User: The target is toxin RelE: MEIKPYSIDFLEDVVEKDLAALPVTIESRIGKAIQARLRINPDKLGKPLSYKLKGYFSLRVGDYRIIYRIEIPEHKVLITAVGHRKEIYKRCKIVQF

The starting antibody Fv is: VH: QVQLQESGPGLVKPSETLSLTCTVSGFKGLFNVLHWVRQAPGKGLEWLGVIALYGEPYYNTPFTSRLTISVDTSKNQFSLKLSSVTAADTAVYYCAREKNRYFEHWGQGTLVTVSS VL: EIVLTQSPDFQSVTPKEKVTITCRASQSIDTDLHWYQQKPDQSPKLLIKHASTLQSGIPSRFSGSGSGTDFTLTINSLEAEDAATYYCQQSSTYPFTFGQGTKLEIK

Predicted starting complex, target first:
């Protein structure tokens, strides 16, 4: 099977706030999901979002979600938010994309 | 500043296992993606495989039965084991850290000689 | 796997001359092609990333171009310190692969 890895990039707040706030075990699972799923098959393994988040994807990792865009010309995944399912969609819908 | 250091025995007997480590310093993060590349004397660069911190390895096809790449996350230490070595495995072995699918940082390399 | 074929294998060049090295991929790799310089007994050093982007700290006499299958590394005015072996590397698909190398020597 041919594997075409994506570049992974992050918004500054994801690195400084979202990831820094995670428990160590959740941080590990997020890292694994990014490397195993988003780096390889971000368009097939994530759920496309709608309404105010149209154009974004969500990947489930337990009770947590990774919100991202796929930037096709650059072959890149841009991680825009990481957080708990109870909070993440409200937070993202408040921010105009 | 990112620094990579390969270490391991410089001489390995035929049929035995070549074992190397690479320690990454000066950078912490979920997303250290480390590659192993070798270069036989007088020859070109040969890609062996890749592993990410918390990831699964991917091996170049000729090495899938003999090569193991692993990581000890507590030490930020990456390992390479190549079993059943022959003289053809004599090479300088490099670890290299990926950024955006290119190799921005390389270790100094370590020569491993396979000799009876 | 994607084969990268460099040309020439070897070139003896005079300082101040323009040097062109080519890398041809066996299938389209868009701009996922990178160039490295390696001097004897040293690790490879990144020169050009993503076909044409000059790495920080690399002299502006180095440039890269191309997309798809045909790529070029250019040294606009060769200096003595540029004597080295140059490799292209693709990152479009696993396994990542290198060209066979191009050795430049000073005449």
């Amino acid at each position: 099977m041919e594997i075409k890895p994506y570049s992974i990039d992050f918004l500054e707040d994801v690195v400084e706030k979202d990831l820094a706030a995670l428990p160590v075990t959740i941080e590990s699972r997020i890292g694994k999901a990014i490397q195993a799923r988003l780096r390889i098959n971000p368009d097939k393994l994530g759920k496309p979002l709608s309404y105010k988040l149209k154009g974004y994807f969500s990947l489930r990792v337990g009770d947590y979600r990774i919100i991202y865009r796929i930037e096709i010309p650059e072959h890149k995944v841009l991680i825009t938010a990481v957080g708990h399912r109870k909070e993440i969609y409200k937070r993202c819908k408040i921010v105009q994309f | 500043q990112v620094q990579l250091q390969e270490s391991g025995p410089g001489l390995v007997k035929p049929s035995e296992t070549l074992s190397l480590t690479c320690t990454v310093s000066g950078f912490k993060g979920l997303f250290n993606v480390l590659h192993w590349v070798r270069q036989a004397p007088g020859k070109g660069l040969e890609w062996l495989g890749v592993i990410a911190l918390y990831g699964e390895p991917y091996y170049n096809t000729p090495f899938t039965s003999r090569l193991t790449i692993s990581v000890d996350t507590s030490k930020n230490q990456f390992s390479l084991k190549l079993s059943s070595v022959t003289a053809a495995d004599t090479a300088v072995y490099y670890c290299a850290r990926e950024k955006n699918r290119y190799f921005e940082h390389w270790g100094q390399g370590t020569l491993v000689t396979v000799s009876s | 796997e994607i084969v990268l074929t460099q040309s020439p294998d070897f070139q003896s060049v005079t300082p101040k001359e323009k040097v062109t090295i080519t890398c041809r991929a066996s299938q389209s790799i868009d701009t996922d092609l990178h160039w490295y310089q390696q001097k004897p007994d040293q690790s490879p050093k990144l020169l050009i990333k993503h076909a044409s982007t000059l790495q920080s700290g690399i002299p502006s006499r180095f440039s890269g171009s191309g997309s798809g299958t045909d790529f070029t590394l250019t040294i606009n005015s060769l200096e003595a310190e540029d004597a080295a072996t140059y490799y292209c590397q693709q990152s479009s698909t696993y396994p990542f692969t290198f060209g066979q190398g191009t050795k430049l020597e000073i005449k």

Advisor: All structures and binding outcomes here are predicted rather than measured.

User: Numbering each chain sequentially, heavy-chain H:Arg101 in CDR-H3 touches RelE Pro5 and His75 and hydrogen-bonds to Ser7. What does H:p.Arg101Tyr do?

Advisor: Predicted binding is much weaker than for the starting design, which remains the reference. No reliable pose emerges, so the loss of arginine's contacts is only a possible cause.

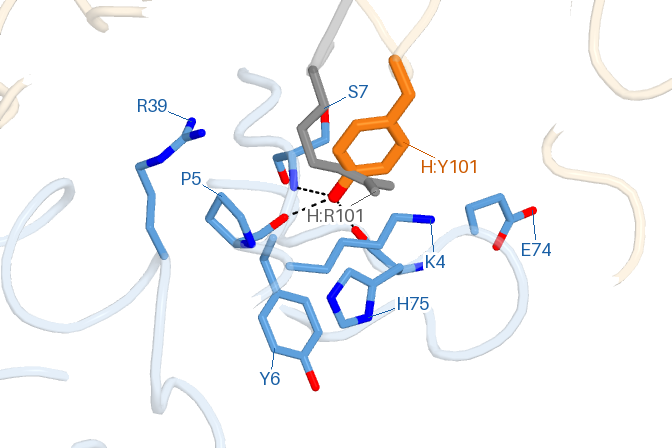
H:p.Arg101Tyr near RelE Pro5, Ser7 and His75, with the old side chain gray, the new one orange and target residues blue. Each close-up shows one of several predicted models, with close polar atoms joined by dashes; the discussion ignores those that don't recur across predictions.

User: H:Val33 grazes RelE Gln35 and Arg39, while H:Glu98 forms a salt bridge with that arginine. What about H:p.Val33Gln with H:p.Glu98Trp?

Advisor: This mutant is expected to be a much weaker binder, and its placement is uncertain. Bulky, neutral tryptophan cannot keep the salt bridge, though either edit could be responsible.

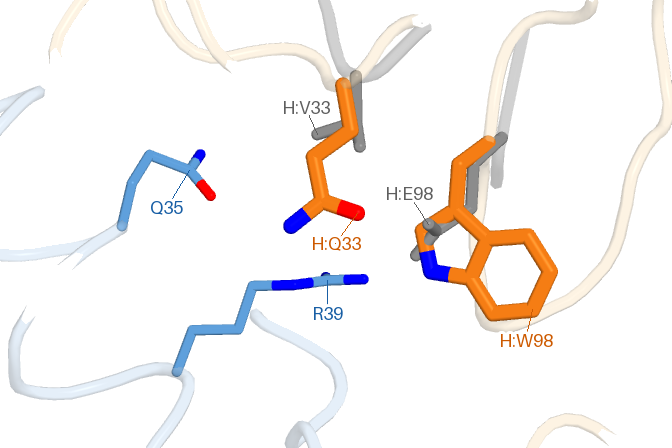
H:p.Val33Gln and H:p.Glu98Trp on the reference pose, beside RelE Gln35 and Arg39.

User: And H:p.Val33Leu with H:p.Glu98Trp, at those same contacts?

Advisor: Again predicted binding is much weaker, with no dependable pose. Tryptophan is the shared suspect, but both mutants also enlarge H:Val33, so crowding there remains possible.

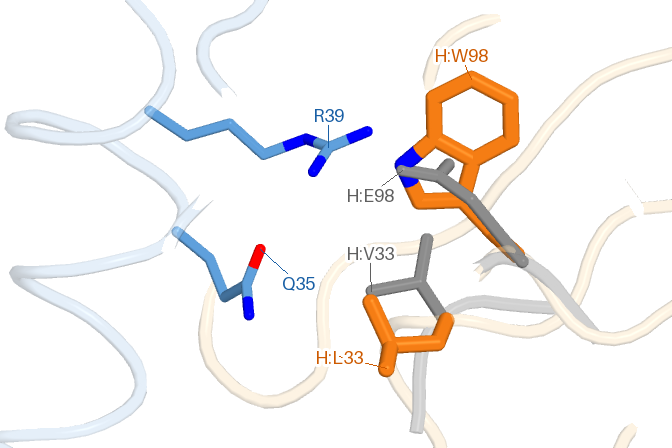
H:p.Val33Leu and H:p.Glu98Trp on the reference pose, beside RelE Gln35 and Arg39.

User: How does H:p.Arg101His fare, replacing the arginine against RelE Pro5, Ser7 and His75?

Advisor: Predicted binding is weaker. The new contacts are unresolved, but shorter, mostly neutral histidine may not reach arginine's partners.

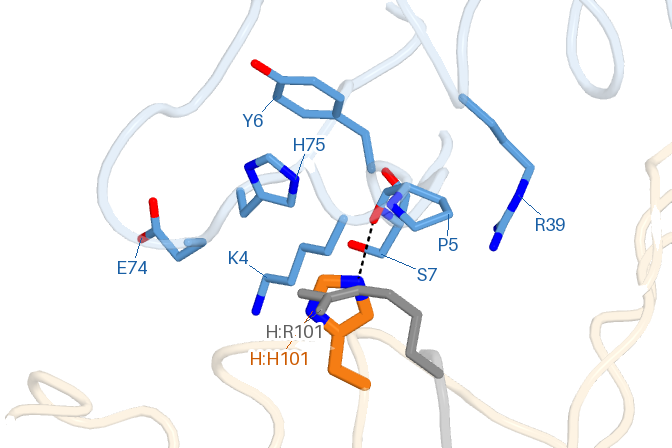
H:p.Arg101His near RelE Pro5, Ser7 and His75.

User: And H:p.Arg101Asn, at the same site?

Advisor: It is expected to be a much weaker binder, without a settled pose. Asparagine can hydrogen-bond, but perhaps lacks the length and surface to span this patch.

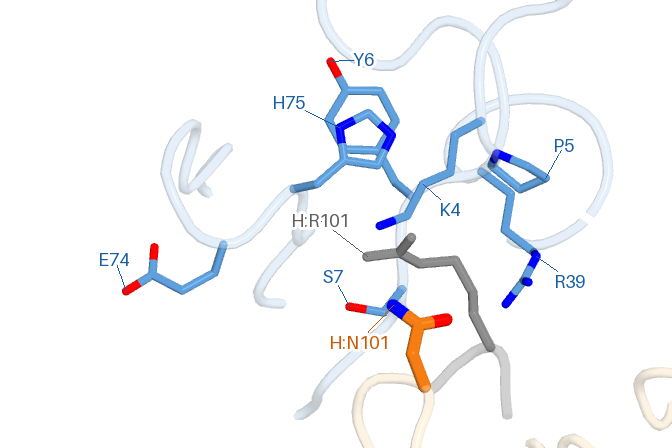
H:p.Arg101Asn near RelE Pro5, Ser7 and His75.

User: H:Phe31 rests on RelE Phe10, and light-chain L:Phe96 on RelE Pro5. What follows from H:p.Phe31Gly with L:p.Phe96Met?

Advisor: Predicted binding is about the same, so the reference stays. Glycine only skims RelE Phe10, and methionine has no consistent partner. H:Arg101 loses RelE Pro5 and Ser7 and nears the like-charged Lys4, while L:Tyr94 stops packing against RelE Ile3. Other contacts may compensate: H:Leu30 meets RelE Phe10, and H:Arg101 hydrogen-bonds to the target's His75 backbone.

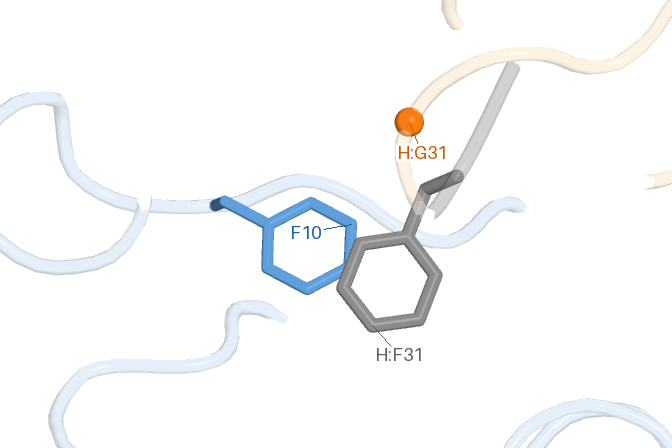
H:p.Phe31Gly beside RelE Phe10, with the reference overlaid on the mutant's pose.

User: H:Tyr54 in CDR-H2 lies against RelE Ser28 and Lys32. What about H:p.Tyr54Thr?

Advisor: Predicted binding is weaker, and the pose is unclear. Threonine probably cannot cover this helix surface as the broad ring does.

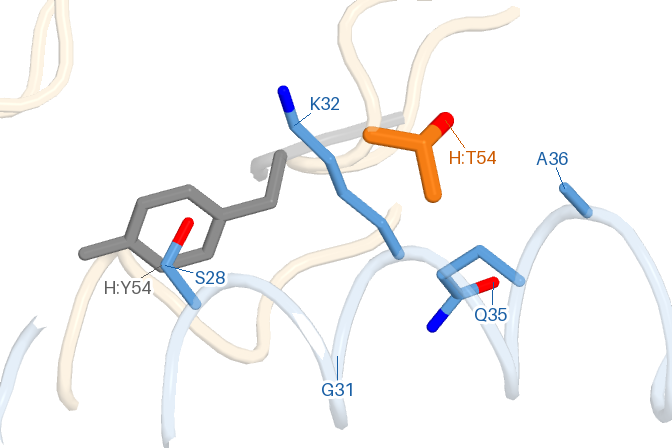
H:p.Tyr54Thr on the reference pose, near RelE Ser28 and Lys32.

User: H:Tyr58, in the same loop, contacts RelE Ile3. What does H:p.Tyr58Lys do?

Advisor: It is expected to give a weaker binder. There is no trustworthy pose, but flexible, charged lysine plausibly suits nonpolar isoleucine less than a ring does.

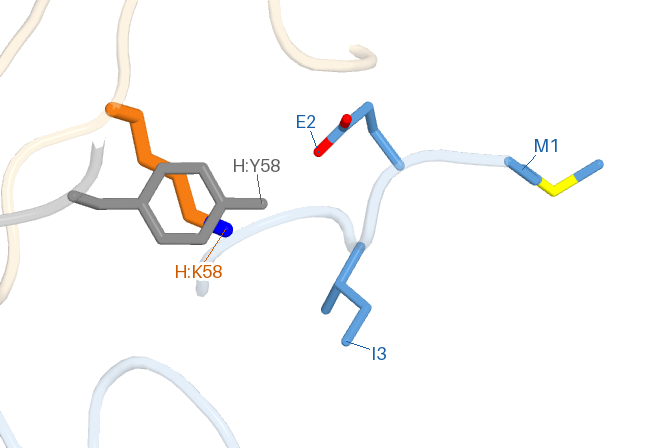
H:p.Tyr58Lys near RelE Met1, Glu2 and Ile3.

User: L:Thr93 in CDR-L3 touches RelE Lys4. How about L:p.Thr93Ser?

Advisor: Predicted binding is essentially unchanged, and the edit is not kept. Serine touches RelE Glu2 instead, and H:Val33 meets RelE Arg39. The target's Lys4 gains a salt bridge with L:Asp32 but sits near positive H:Arg101, effects that may cancel.

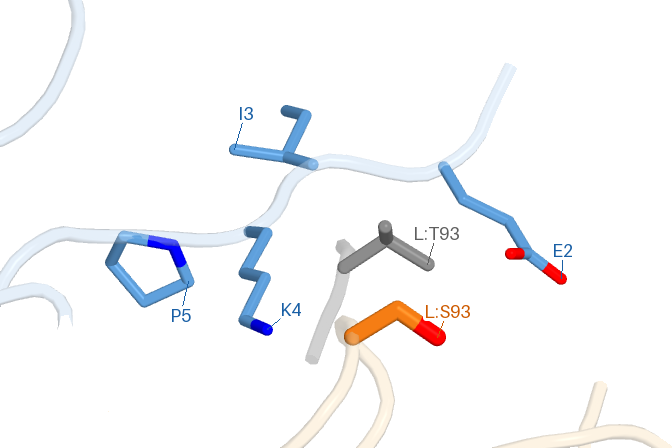
L:p.Thr93Ser near RelE Glu2 and Lys4.

User: L:Ser92 brushes RelE Ile3, Lys4 and Pro5, and L:Phe96 leans on that proline. What about L:p.Ser92Asp with L:p.Phe96Met?

Advisor: Predicted binding is much weaker, with no clear placement. The methionine is tolerated alongside H:p.Phe31Gly, which casts suspicion on aspartate, perhaps through the cost of burying its charge. Neither edit appears alone, however.

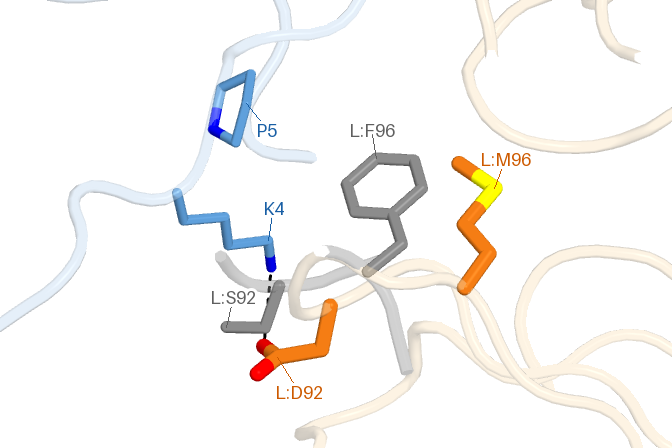
L:p.Ser92Asp and L:p.Phe96Met near RelE Lys4 and Pro5.

User: H:Leu53 in CDR-H2 has no stable target contact, and L:Thr93 touches RelE Lys4. What comes of H:p.Leu53Ser with L:p.Thr93Gln?

Advisor: Predicted binding is stronger, and this mutant becomes the reference. The H:Ser53 backbone hydrogen-bonds to RelE Gln35, and L:Gln93 touches RelE Glu2. H:Tyr54 gains a hydrogen bond to RelE Glu27, H:Phe31 meets RelE Gly31 and H:Val33 meets RelE Arg39, while H:Arg101 loses its bond to RelE Ser7. Small serine may let the loop settle against the helix, but the two edits' contributions cannot be separated.

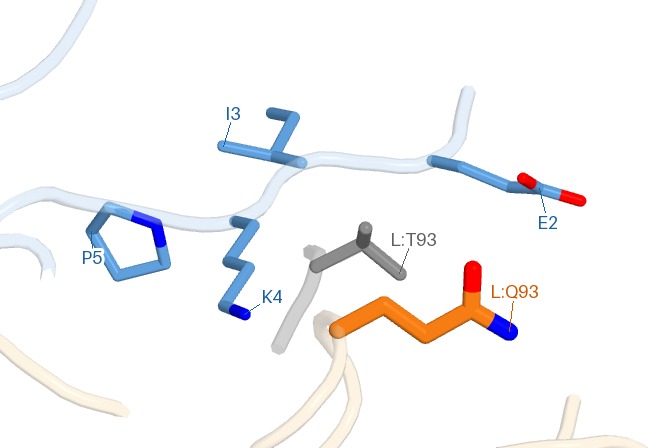
L:p.Thr93Gln near RelE Glu2 and Lys4.

User: H:Ser53 now bonds to RelE Gln35, and H:Tyr54 bonds to RelE Glu27 while covering Ser28, Gly31 and Lys32. What about H:p.Ser53Ala with H:p.Tyr54Phe?

Advisor: A much weaker binder is expected, and its contacts are uncertain. Both hydroxyls disappear. Phenylalanine cannot make tyrosine's hydrogen bond, while serine bonds through its backbone, so any effect of alanine may be indirect.

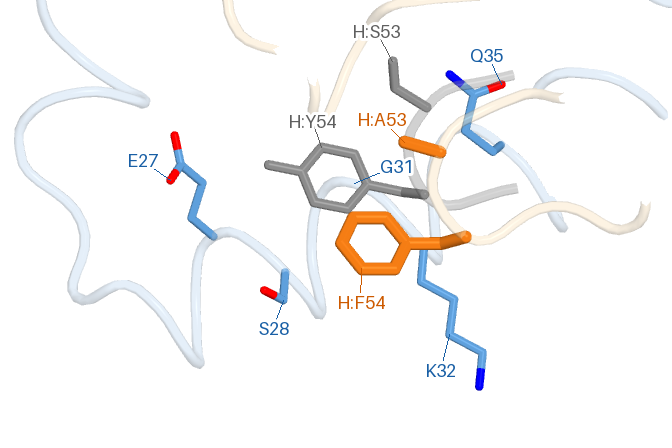
H:p.Ser53Ala and H:p.Tyr54Phe near RelE Glu27, Lys32 and Gln35.

User: And H:p.Tyr54Glu alone, on that same stretch of helix?

Advisor: Predicted binding is much weaker, with no reliable pose. Glutamate gives up the ring and may also repel RelE Glu27.

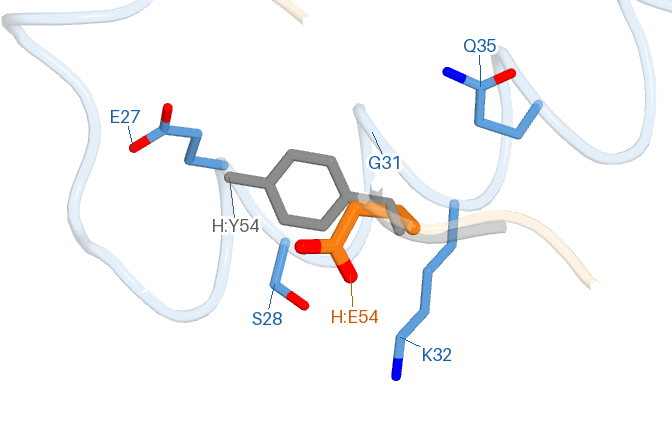
H:p.Tyr54Glu on the reference pose, near RelE Glu27, Ser28 and Lys32.

User: In this reference, H:Arg101 touches RelE His75, bonds to the Glu74 backbone and lies near positive Lys4. What does H:p.Arg101Tyr do here?

Advisor: This time predicted binding is stronger, making this mutant the reference. Tyrosine lies against RelE Lys4, Ser7 and His75 and hydrogen-bonds to the backbones of Pro5, Ser7 and His75. H:Leu30 gains RelE Leu19, Glu27 and Ile30, while H:Phe31 loses RelE Leu19 and Gly31, and H:Val33 loses RelE Arg39.

A neutral ring probably relieves repulsion while adding packing. The identical edit has the opposite outcome in the starting design, so its benefit appears to depend on H:Ser53, L:Gln93 or both.

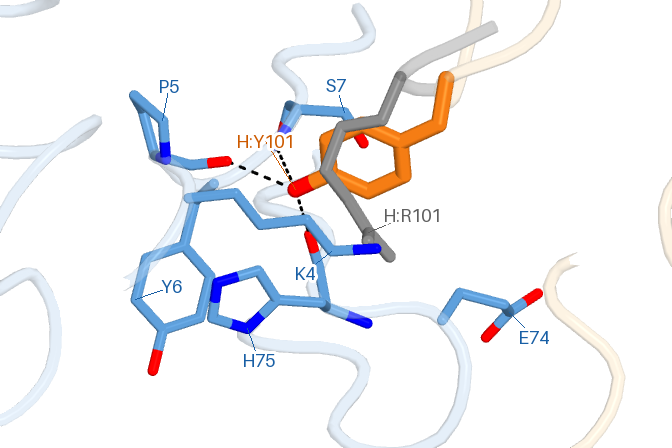
H:p.Arg101Tyr near RelE Lys4, Pro5, Ser7 and His75.

User: H:Leu30 in CDR-H1 now contacts RelE Leu19, Glu27, Ile30 and Gly31. What about H:p.Leu30Lys?

Advisor: Predicted binding is similar, and the reference keeps leucine. Lysine only grazes RelE Glu27, and H:Phe31 loses contact with RelE Gln35. Leucine's packing may matter less than its extent suggests.

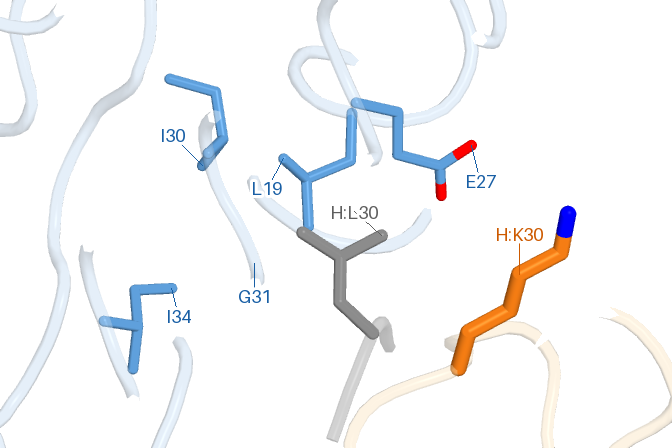
H:p.Leu30Lys near RelE Leu19, Glu27 and Ile30.

User: Neighboring H:Gly29 lightly touches RelE Val15 and Leu19. How does H:p.Gly29Ile fare?

Advisor: This mutant is expected to be a stronger binder and becomes the reference. Isoleucine merely brushes RelE Gln35, which hardly explains the gain. It may instead reshape the loop, being less flexible than glycine: H:Lys28 now packs against RelE Glu27 and forms a salt bridge with it. H:Leu30 trades RelE Leu19 and Ile30 for Ser28, and H:Phe31 loses RelE Ile8.

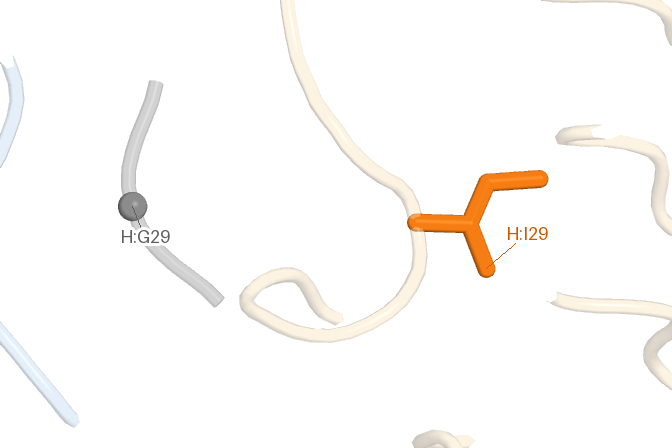
H:p.Gly29Ile with the reference overlaid on the mutant's pose and no target residue near enough to draw.

User: Which design is best overall?

Advisor: The current reference, carrying H:p.Gly29Ile, H:p.Leu53Ser, H:p.Arg101Tyr and L:p.Thr93Gln. Its predicted binding is much stronger than the starting design's, and its interface is confidently modelled.

Its sequence is: VH: QVQLQESGPGLVKPSETLSLTCTVSGFKILFNVLHWVRQAPGKGLEWLGVIASYGEPYYNTPFTSRLTISVDTSKNQFSLKLSSVTAADTAVYYCAREKNYYFEHWGQGTLVTVSS VL: EIVLTQSPDFQSVTPKEKVTITCRASQSIDTDLHWYQQKPDQSPKLLIKHASTLQSGIPSRFSGSGSGTDFTLTINSLEAEDAATYYCQQSSQYPFTFGQGTKLEIK

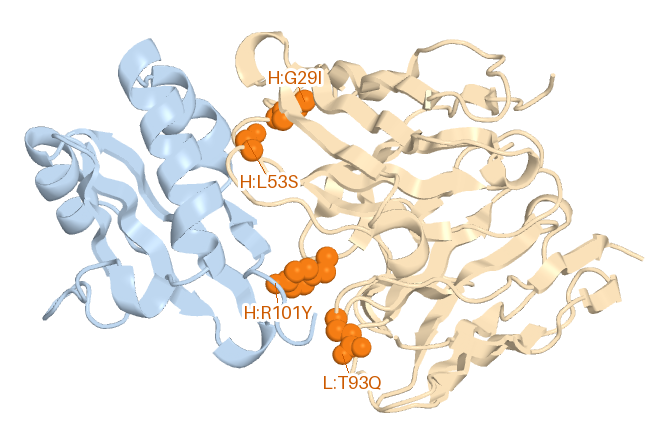
The final complex, with RelE pale blue, the Fv pale orange and side chains differing from the start as orange spheres.

User: What does RelE want from a binder?

Advisor: Along the target's helix from Glu27 to Gln35, the predictions favor tyrosine at H:54 and backbone hydrogen bonds to Gln35, finally supplied by H:Leu30 and H:Asn32. They also favor branched H:Ile29, with positive H:Lys28 facing RelE Glu27, and small H:Ser53 combined with polar L:Gln93. H:Phe31 covers the nonpolar patch around RelE Phe10, although both it and H:Leu30 appear replaceable in earlier references.

Near RelE Lys4 and His75, the predictions favor a neutral, hydrogen-bonding ring at H:101, once H:Ser53 and L:Gln93 are present, with L:Tyr94 covering RelE Lys4 and Pro5.

They disfavor threonine or glutamate at H:54, lysine at H:58 and, in the starting design, histidine or asparagine at H:101. Paired edits suggest, less certainly, keeping acidic H:Glu98, avoiding aspartate at L:92 and not removing both hydroxyls from H:Ser53 and H:Tyr54.